# Tuning a minibinder against ribonuclease VapC

The starting design is an 83-residue minibinder that rests a loop and a four-stranded sheet against a mostly helical face of the bacterial ribonuclease VapC. All structures and binding effects here are model predictions, so experiments might show something different.

Target sequence: MTIFVDTGAWYGVADTSDRHHAAASRFYLAEAAPGRFVTSDLVMAEAWTLIASHLGRPAAVRFWETLRDARIPVLPVEATDIEAAWHIAQGFPDQDFSFTDCTSFALMERLGVTEAFAFDRHFLVYRYGANRQRAFRRRPS

Starting binder: MSEEERPKYDPLLIGMVFTIRDEDGDRFRVVFYRSNDGPAVALSLLDEDDEVTDFFEIPVDTDDRDELERLALEGIREWKRRQ

Here is the predicted structure of the unmutated complex.
Amino acid sequence: MTIFVDTGAWYGVADTSDRHHAAASRFYLAEAAPGRFVTSDLVMAEAWTLIASHLGRPAAVRFWETLRDARIPVLPVEATDIEAAWHIAQGFPDQDFSFTDCTSFALMERLGVTEAFAFDRHFLVYRYGANRQRAFRRRPS
Amino acid sequence: MSEEERPKYDPLLIGMVFTIRDEDGDRFRVVFYRSNDGPAVALSLLDEDDEVTDFFEIPVDTDDRDELERLALEGIREWKRRQ
């Protein structure tokens, strides 16, 4: 089953001082299998920027190399995803979903990916489908 | 080496992923990787739906596929003995 990887998960794997590092690295290693993980270009950009800011540019370049070497698909956020993300943001005015969060939710819905490797509570709060009865499964649980 | 002396970035460079079956017929996913702590294998016990039900790691000093399978099987026996 395919799992969408969020920025906080990439950061948690990368930064040994992150509070989620132990859980993130364990999950990443335990679930490693061909075709298991996907991410988006916006998540990749956000993760790279965060790693560069906190750990330095060489670490961010190594993160980029890691994604290439592991052949983890970096999926493009399409114009239709951005349009859907707008409607997601409008539908949850009391939540502070980031632009990236909204595009991730839209992309996951379009592709039928129901599981996320993430630590952000937004992946627990978001609801979709008829009468907002569907939720993503946030991993690790 | 103290935690203050360790690099803050750990790439967790995955080199190999394969599945083995131990002497009890249990299936394990073996992930050979390198980290700041050196080469290791991560071993994930799989149920019939390929869901991970247990997990442990052992350090290794080789990247040879045949040796990794042998070490993984030895590690599984030792891990089961401690359960």
């Amino acid at each position: 089953m395919t799992i969408f990887v969020d920025t906080g998960a990439w950061y948690g794997v990368a930064d040994t001082s992150d509070r989620h590092h132990a859980a993130a690295s364990r999950f990443y290693l335990a679930e490693a299998a061909p075709g298991r993980f996907v991410t988006s270009d916006l998540v990749m950009a956000e993760a790279w920027t965060l790693i560069a800011s906190h750990l330095g540019r060489p670490a961010a370049v190594r993160f980029w190399e890691t994604l290439r070497d592991a052949r983890i698909p970096v999926l493009p956020v399409e114009a239709t995803d951005i349009e859907a993300a707008w409607h997601i943001a409008q539908g949850f005015p009391d939540q502070d979903f980031s632009f990236t969060d909204c595009t991730s939710f839209a992309l996951m819905e379009r592709l039928g990916v129901t599981e996320a490797f993430a630590f952000d509570r937004h992946f627990l709060v978001y609801r979709y489908g008829a009468n907002r009865q569907r939720a993503f499964r946030r991993r690790p649980s | 080496m103290s935690e203050e002396e360790r690099p803050k970035y750990d790439p967790l460079l995955i080199g190999m992923v394969f599945t083995i079956r131990d002497e009890d017929g249990d299936r394990f996913r073996v992930v050979f990787y390198r980290s700041n702590d050196g080469p290791a294998v991560a071993l994930s016990l799989l149920d019939e739906d390929d869901e991970v039900t247990d997990f442990f790691e052992i350090p290794v000093d080789t990247d040879d596929r045949d040796e990794l399978e042998r070490l993984a099987l030895e590690g599984i026996r030792e891990w089961k003995r401690r359960q």

The binder's loop hydrogen-bonds to the backbone of target A14 and T16, while binder Y9 and L12 lean on nearby helices. The sheet covers the target's stretch from R26 to A32. Each candidate mutates the current lead, initially this starting design.

## 1. K8N/V52S

Binder K8 holds target T16 through backbone hydrogen bonds, and binder V52 rests on target A30. Predicted binding is essentially unchanged, so the starting design stays. N8 adds a hydrogen bond to target S17, S52 makes a backbone hydrogen bond with target E31, and binder E51 pairs with target R137. These polar gains may only repay the cost of displacing water.

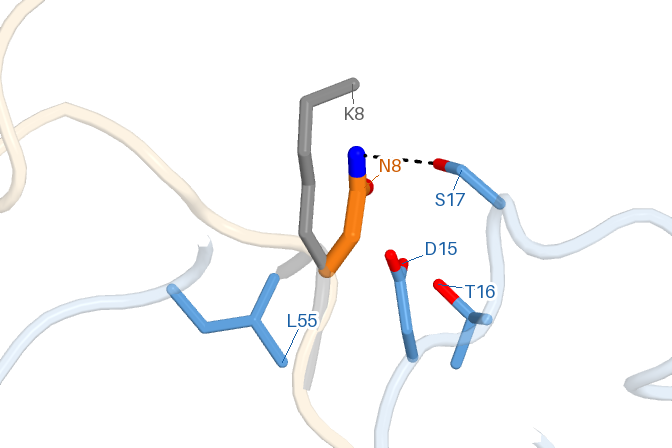
K8N, with the old side chain gray, the new one orange, and target D15, T16, S17 and L55 blue. Only one of the repeated predictions is pictured each time, with dashes for its possible hydrogen bonds; the description keeps to bonds found in a majority of the models.

## 2. K8R/A42L

Binder K8 bonds to target T16, while binder A42, on the third strand, only grazes target L29. The calculation strongly disfavors this pair. It yields no reliable placement, so contacts cannot tell us which mutation is responsible.

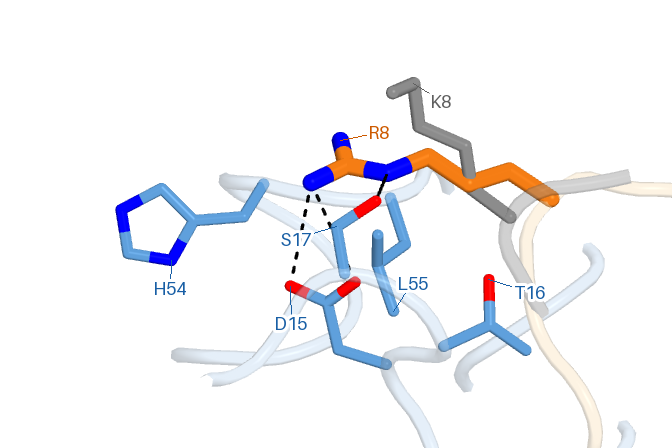
K8R beside target D15, T16, S17, H54 and L55.

## 3. D10P/F55Y

Binder D10 shares a backbone hydrogen bond with target A14 and touches T16; binder F55 covers target R26, L29 and A30. Predicted binding is sharply reduced, and the pose is uncertain. Proline removes a backbone NH and tyrosine adds a hydroxyl to a largely nonpolar contact, so either could be at fault.

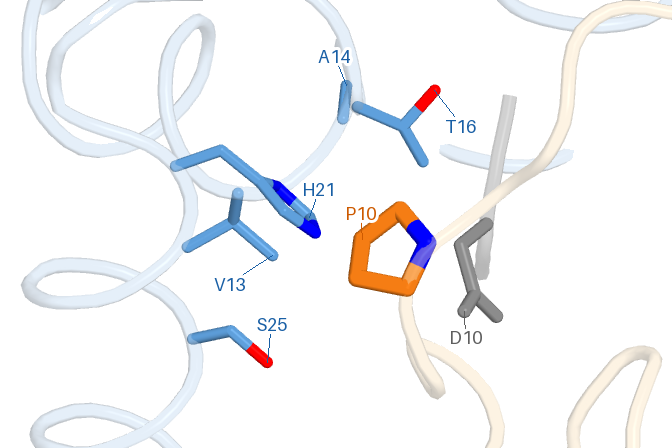
D10P near target V13, A14, T16 and H21.

## 4. I14Y

On the binder's first strand, I14 lies against target Y28. Tyrosine is expected to hurt badly. No dependable pose emerges, though a plausible reading is that the ring is too bulky here.

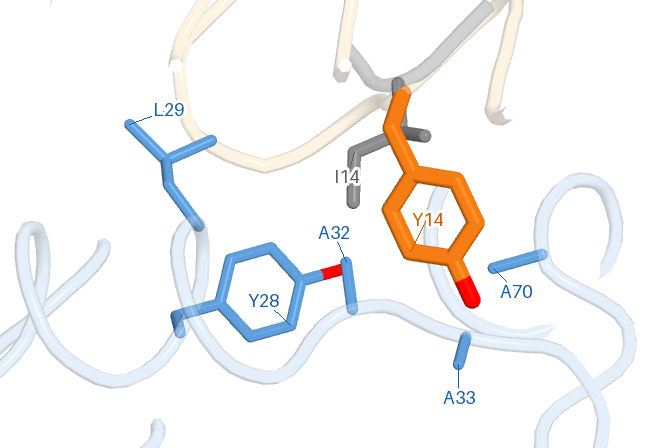
I14Y with target Y28, L29, A32 and A33.

## 5. K8R

Binder K8 engages target T16 only through backbone hydrogen bonding. Predicted binding is improved, and this becomes the current lead. R8 keeps those bonds, forms a salt bridge with target D15 and touches S17 and L55, probably thanks to its longer reach and broad charged tip. This also points to A42L as the problem in candidate 2.

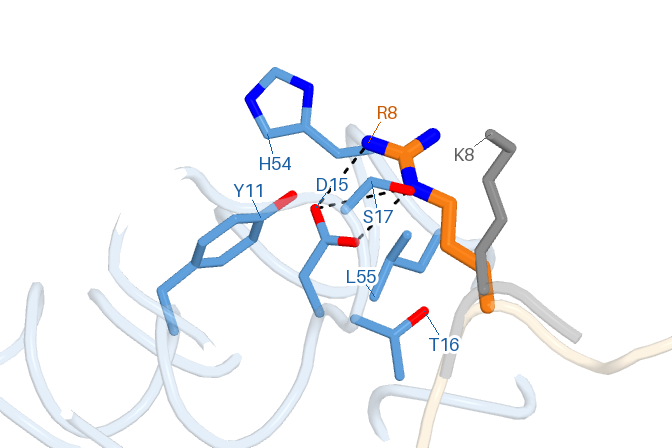
K8R among target Y11, D15, T16, S17 and L55.

## 6. D10A

In the current lead, binder D10 bonds backbone to backbone with target A14. Alanine is favored by the calculation and is carried forward. The bond survives and nothing new appears, so contacts don't explain the gain. Removing a charge with no partner may make the loop cheaper to bury.

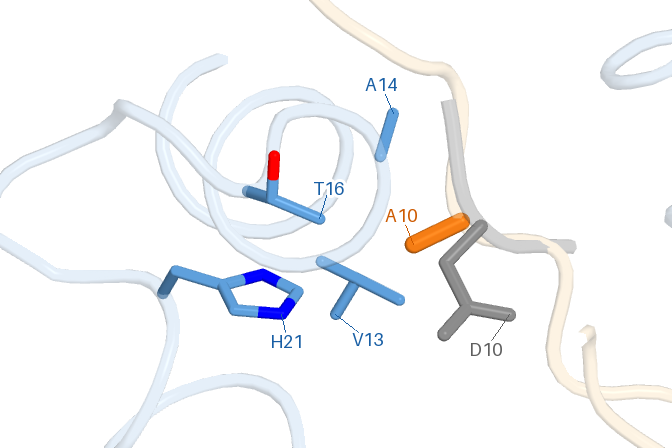
D10A facing target V13, A14, T16 and H21.

## 7. Y9F/V17I

Binder Y9 nestles among target A14, L55, A59, R62 and F63, hydrogen-bonding to T66 and the F63 backbone. Binder V17 touches target A32. Together the mutations are expected to help, and both join the current lead.

F9 keeps the ring contacts without the hydrogen bonds, I17 extends to target A33, and binder R29 picks up a bond to the target's A32 backbone. Better nonpolar fit is a likely reason, but neither mutation can be credited alone.

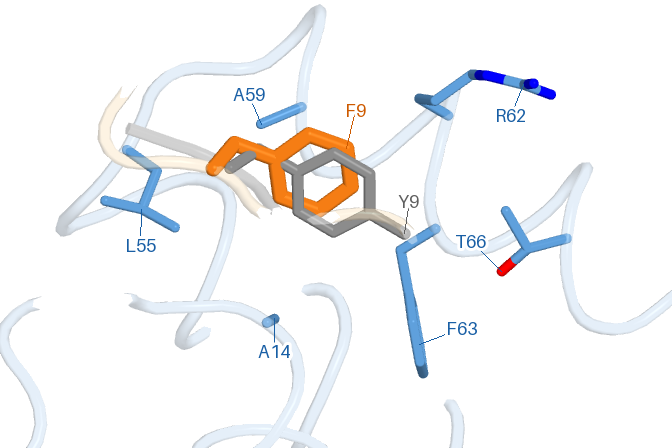
Y9F surrounded by target A14, L55, A59, R62, F63 and T66.

## 8. I17A/S44D

Binder I17 spans target A32 and A33, and binder S44 hydrogen-bonds to the backbone of target A30. Predicted binding is greatly reduced, with no trustworthy pose. Alanine may leave a gap, aspartate may put a charge against a backbone carbonyl, or both.

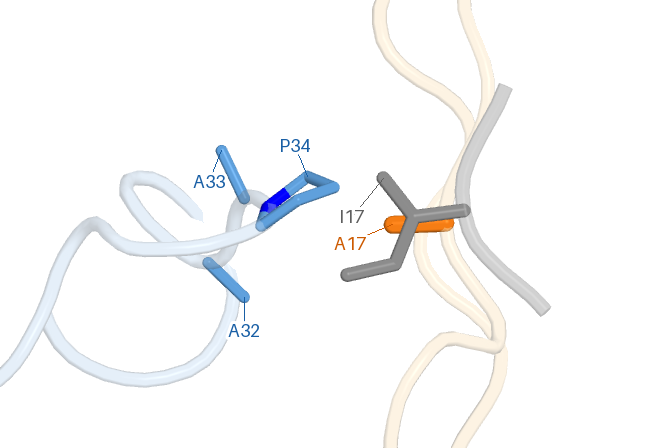
I17A laid onto the earlier design's pose, by target A32, A33 and P34.

## 9. E51Y

Binder E51 sits in a loop, just brushing target R137 and R139. The mutation is expected to hurt. Y51 hardly reaches target R137, and binder L13 loses contact with target T66. The glutamate may have supplied a loose attraction to the arginines.

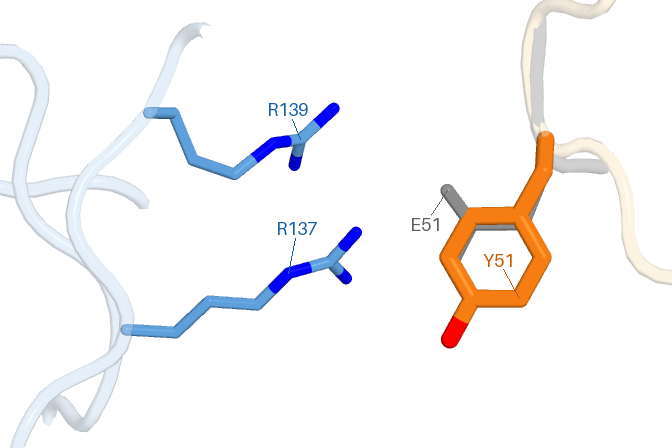
E51Y next to target R137 and R139.

## 10. F9I

Binder F9 fills the pocket lined by target A14, L55, A59, R62 and F63. Isoleucine is heavily disfavored by the calculation. Of that lining it reaches only A59, and binder V31 loses target A32. A short, branched side chain apparently cannot replace the ring.

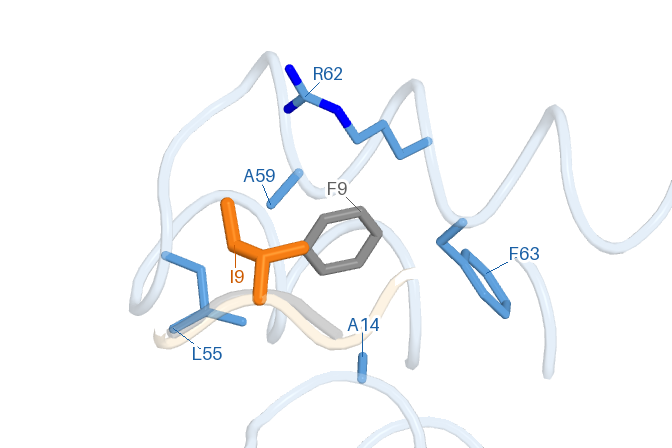
F9I amid target A14, L55, A59, R62 and F63.

## 11. F9D

Here an acid replaces the same binder ring, between target A14 and F63. Predicted binding is far weaker. D9 touches only target L55, and neighboring binder R8 loses its salt bridge and a backbone bond. A charge in this mostly nonpolar pocket probably unsettles the loop.

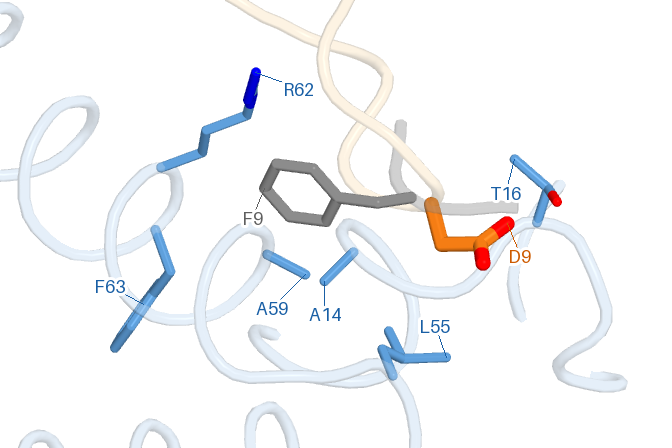
F9D with target A14, T16, L55, A59, R62 and F63.

## 12. R8D

Binder R8 pairs with target D15 and also contacts T16, S17 and L55. Reversing the charge is expected to hurt severely. D8 keeps the backbone bonds but sits close to the like-charged target D15, suggesting that repulsion replaces attraction. Binder I17 and V31 also lose contacts.

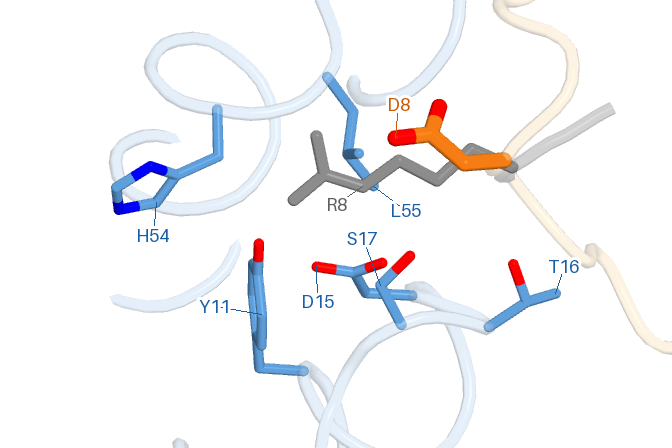
R8D alongside target D15, T16, S17 and L55.

## 13. F55L

From the binder's fourth strand, F55 lies across target R26, L29 and A30. The calculation strongly disfavors leucine and cannot place the binder reliably. This patch seems to need the ring's broad surface as well as its hydrophobicity.

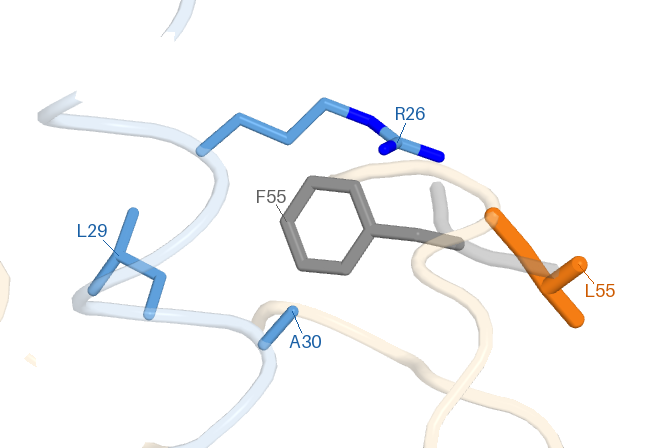
F55L laid onto the earlier design's pose, against target R26, L29 and A30.

## 14. I14D

Binder I14 now touches target Y28 and L29. Aspartate brings a large reduction in predicted binding. D14 gives up those contacts and lies near the acidic target D69, while contacts from binder L12 and L13 rearrange. Taken with I14Y, this suggests a site for a medium-sized nonpolar residue.

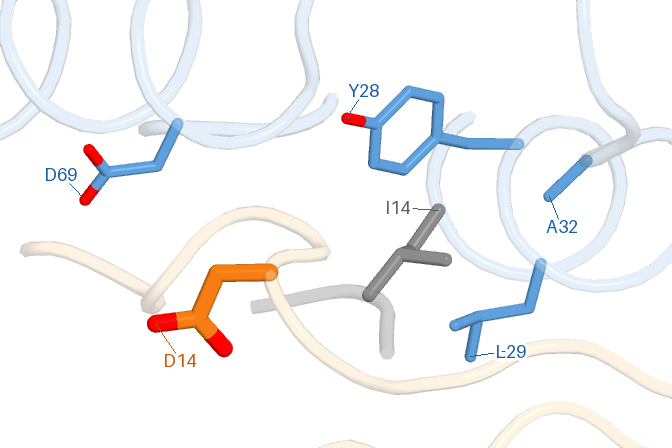
I14D near target Y28, L29, A32 and D69.

## 15. F9L/L13G

Binder F9 occupies its pocket, with binder L13 nearby on target R62 and T66. The combination is expected to hurt greatly. L9 misses target F63, and G13 scarcely meets target T66. Lost packing and a more flexible strand could both contribute.

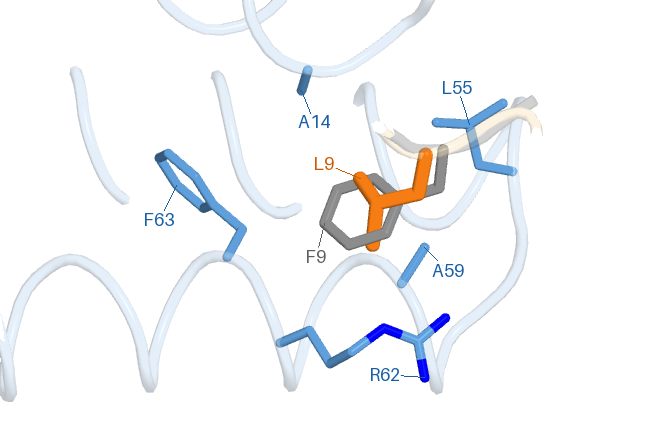
F9L among target A14, L55, A59, R62 and F63.

## 16. A10W

Binder A10 contributes just its backbone bond with target A14. Tryptophan is strongly disfavored by the calculation. W10 keeps the bond and adds contacts with target V13, T16, H21, S25 and L29, but binder L12, L13 and I17 each lose a partner. The large ring may wedge the surrounding interface apart.

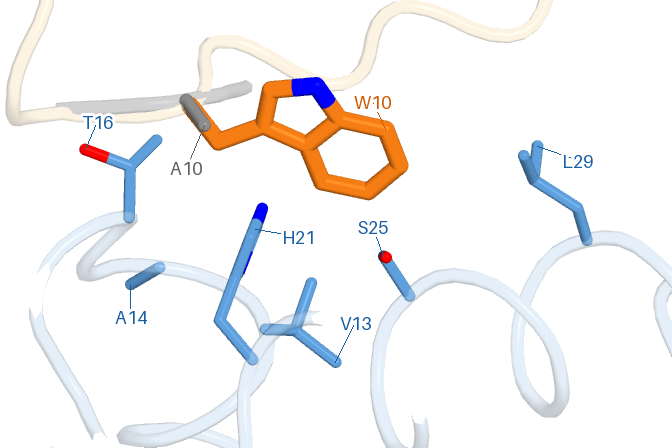
A10W beside target V13, A14, T16, H21, S25 and L29.

## 17. R8D/F9L

Binder R8 supplies the salt bridge to target D15, and binder F9 fills the adjacent pocket. Predicted binding is steeply reduced. The binder shifts, leaving D8 against target T16 and L9 against target R62 alone. Weakening adjacent anchors probably lets the loop slip.

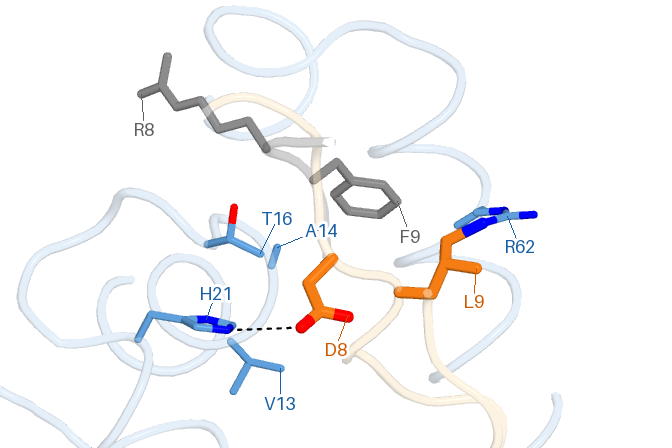
R8D/F9L with the old binder laid onto the new pose, near target V13, A14, T16, H21 and R62.

## 18. A10M/A42I

Binder A10 bonds to the backbone of target A14, and binder A42 skims target L29. This pair is expected to hurt substantially. M10 reaches target T16 and H21, and I42 meets target L29 and A30, but binder R29 loses its bonds to the target backbone. Crowding at either site would fit the results with A10W and A42L.

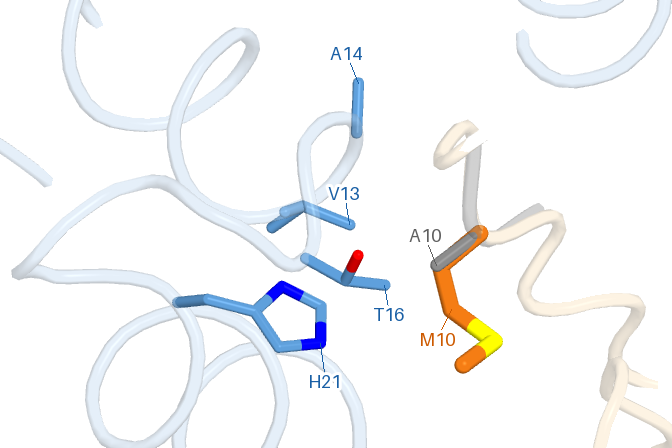
A10M facing target V13, A14, T16 and H21.

## What VapC wants from a binder

The best design is candidate 7, K8R/Y9F/D10A/V17I, whose predicted binding is greatly improved over the start, with a confidently modelled interface.

Final binder: MSEEERPRFAPLLIGMIFTIRDEDGDRFRVVFYRSNDGPAVALSLLDEDDEVTDFFEIPVDTDDRDELERLALEGIREWKRRQ

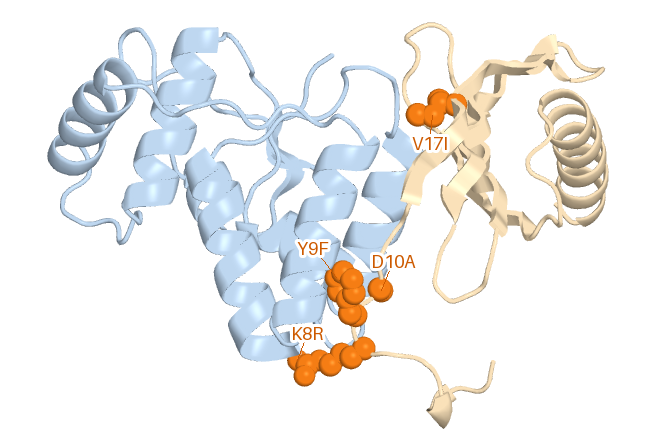
The final complex, with the target pale blue, the binder pale orange and side chains that differ from the start as orange spheres.

In the binder's loop, the predictions favor arginine at 8 to pair with target D15, an aromatic ring at 9 to fill the pocket by target F63, and a small, neutral alanine at 10. Backbone bonds to target A14 and T16 hold this segment in place.

On the binder's sheet, they favor nonpolar side chains of matching size: isoleucine at 14 against target Y28 and L29, and phenylalanine at 55 over target R26, L29 and A30. Binder L13, I17 and S44 also look worth keeping, although they change only in pairs of mutations.

The predictions argue against acids at binder positions 8, 9 and 14, losing the rings at 9 and 55, and trading E51 for tyrosine. They also disfavor extra bulk at 10, 14 and probably 42: a larger side chain can gain contacts of its own while its neighbors lose theirs.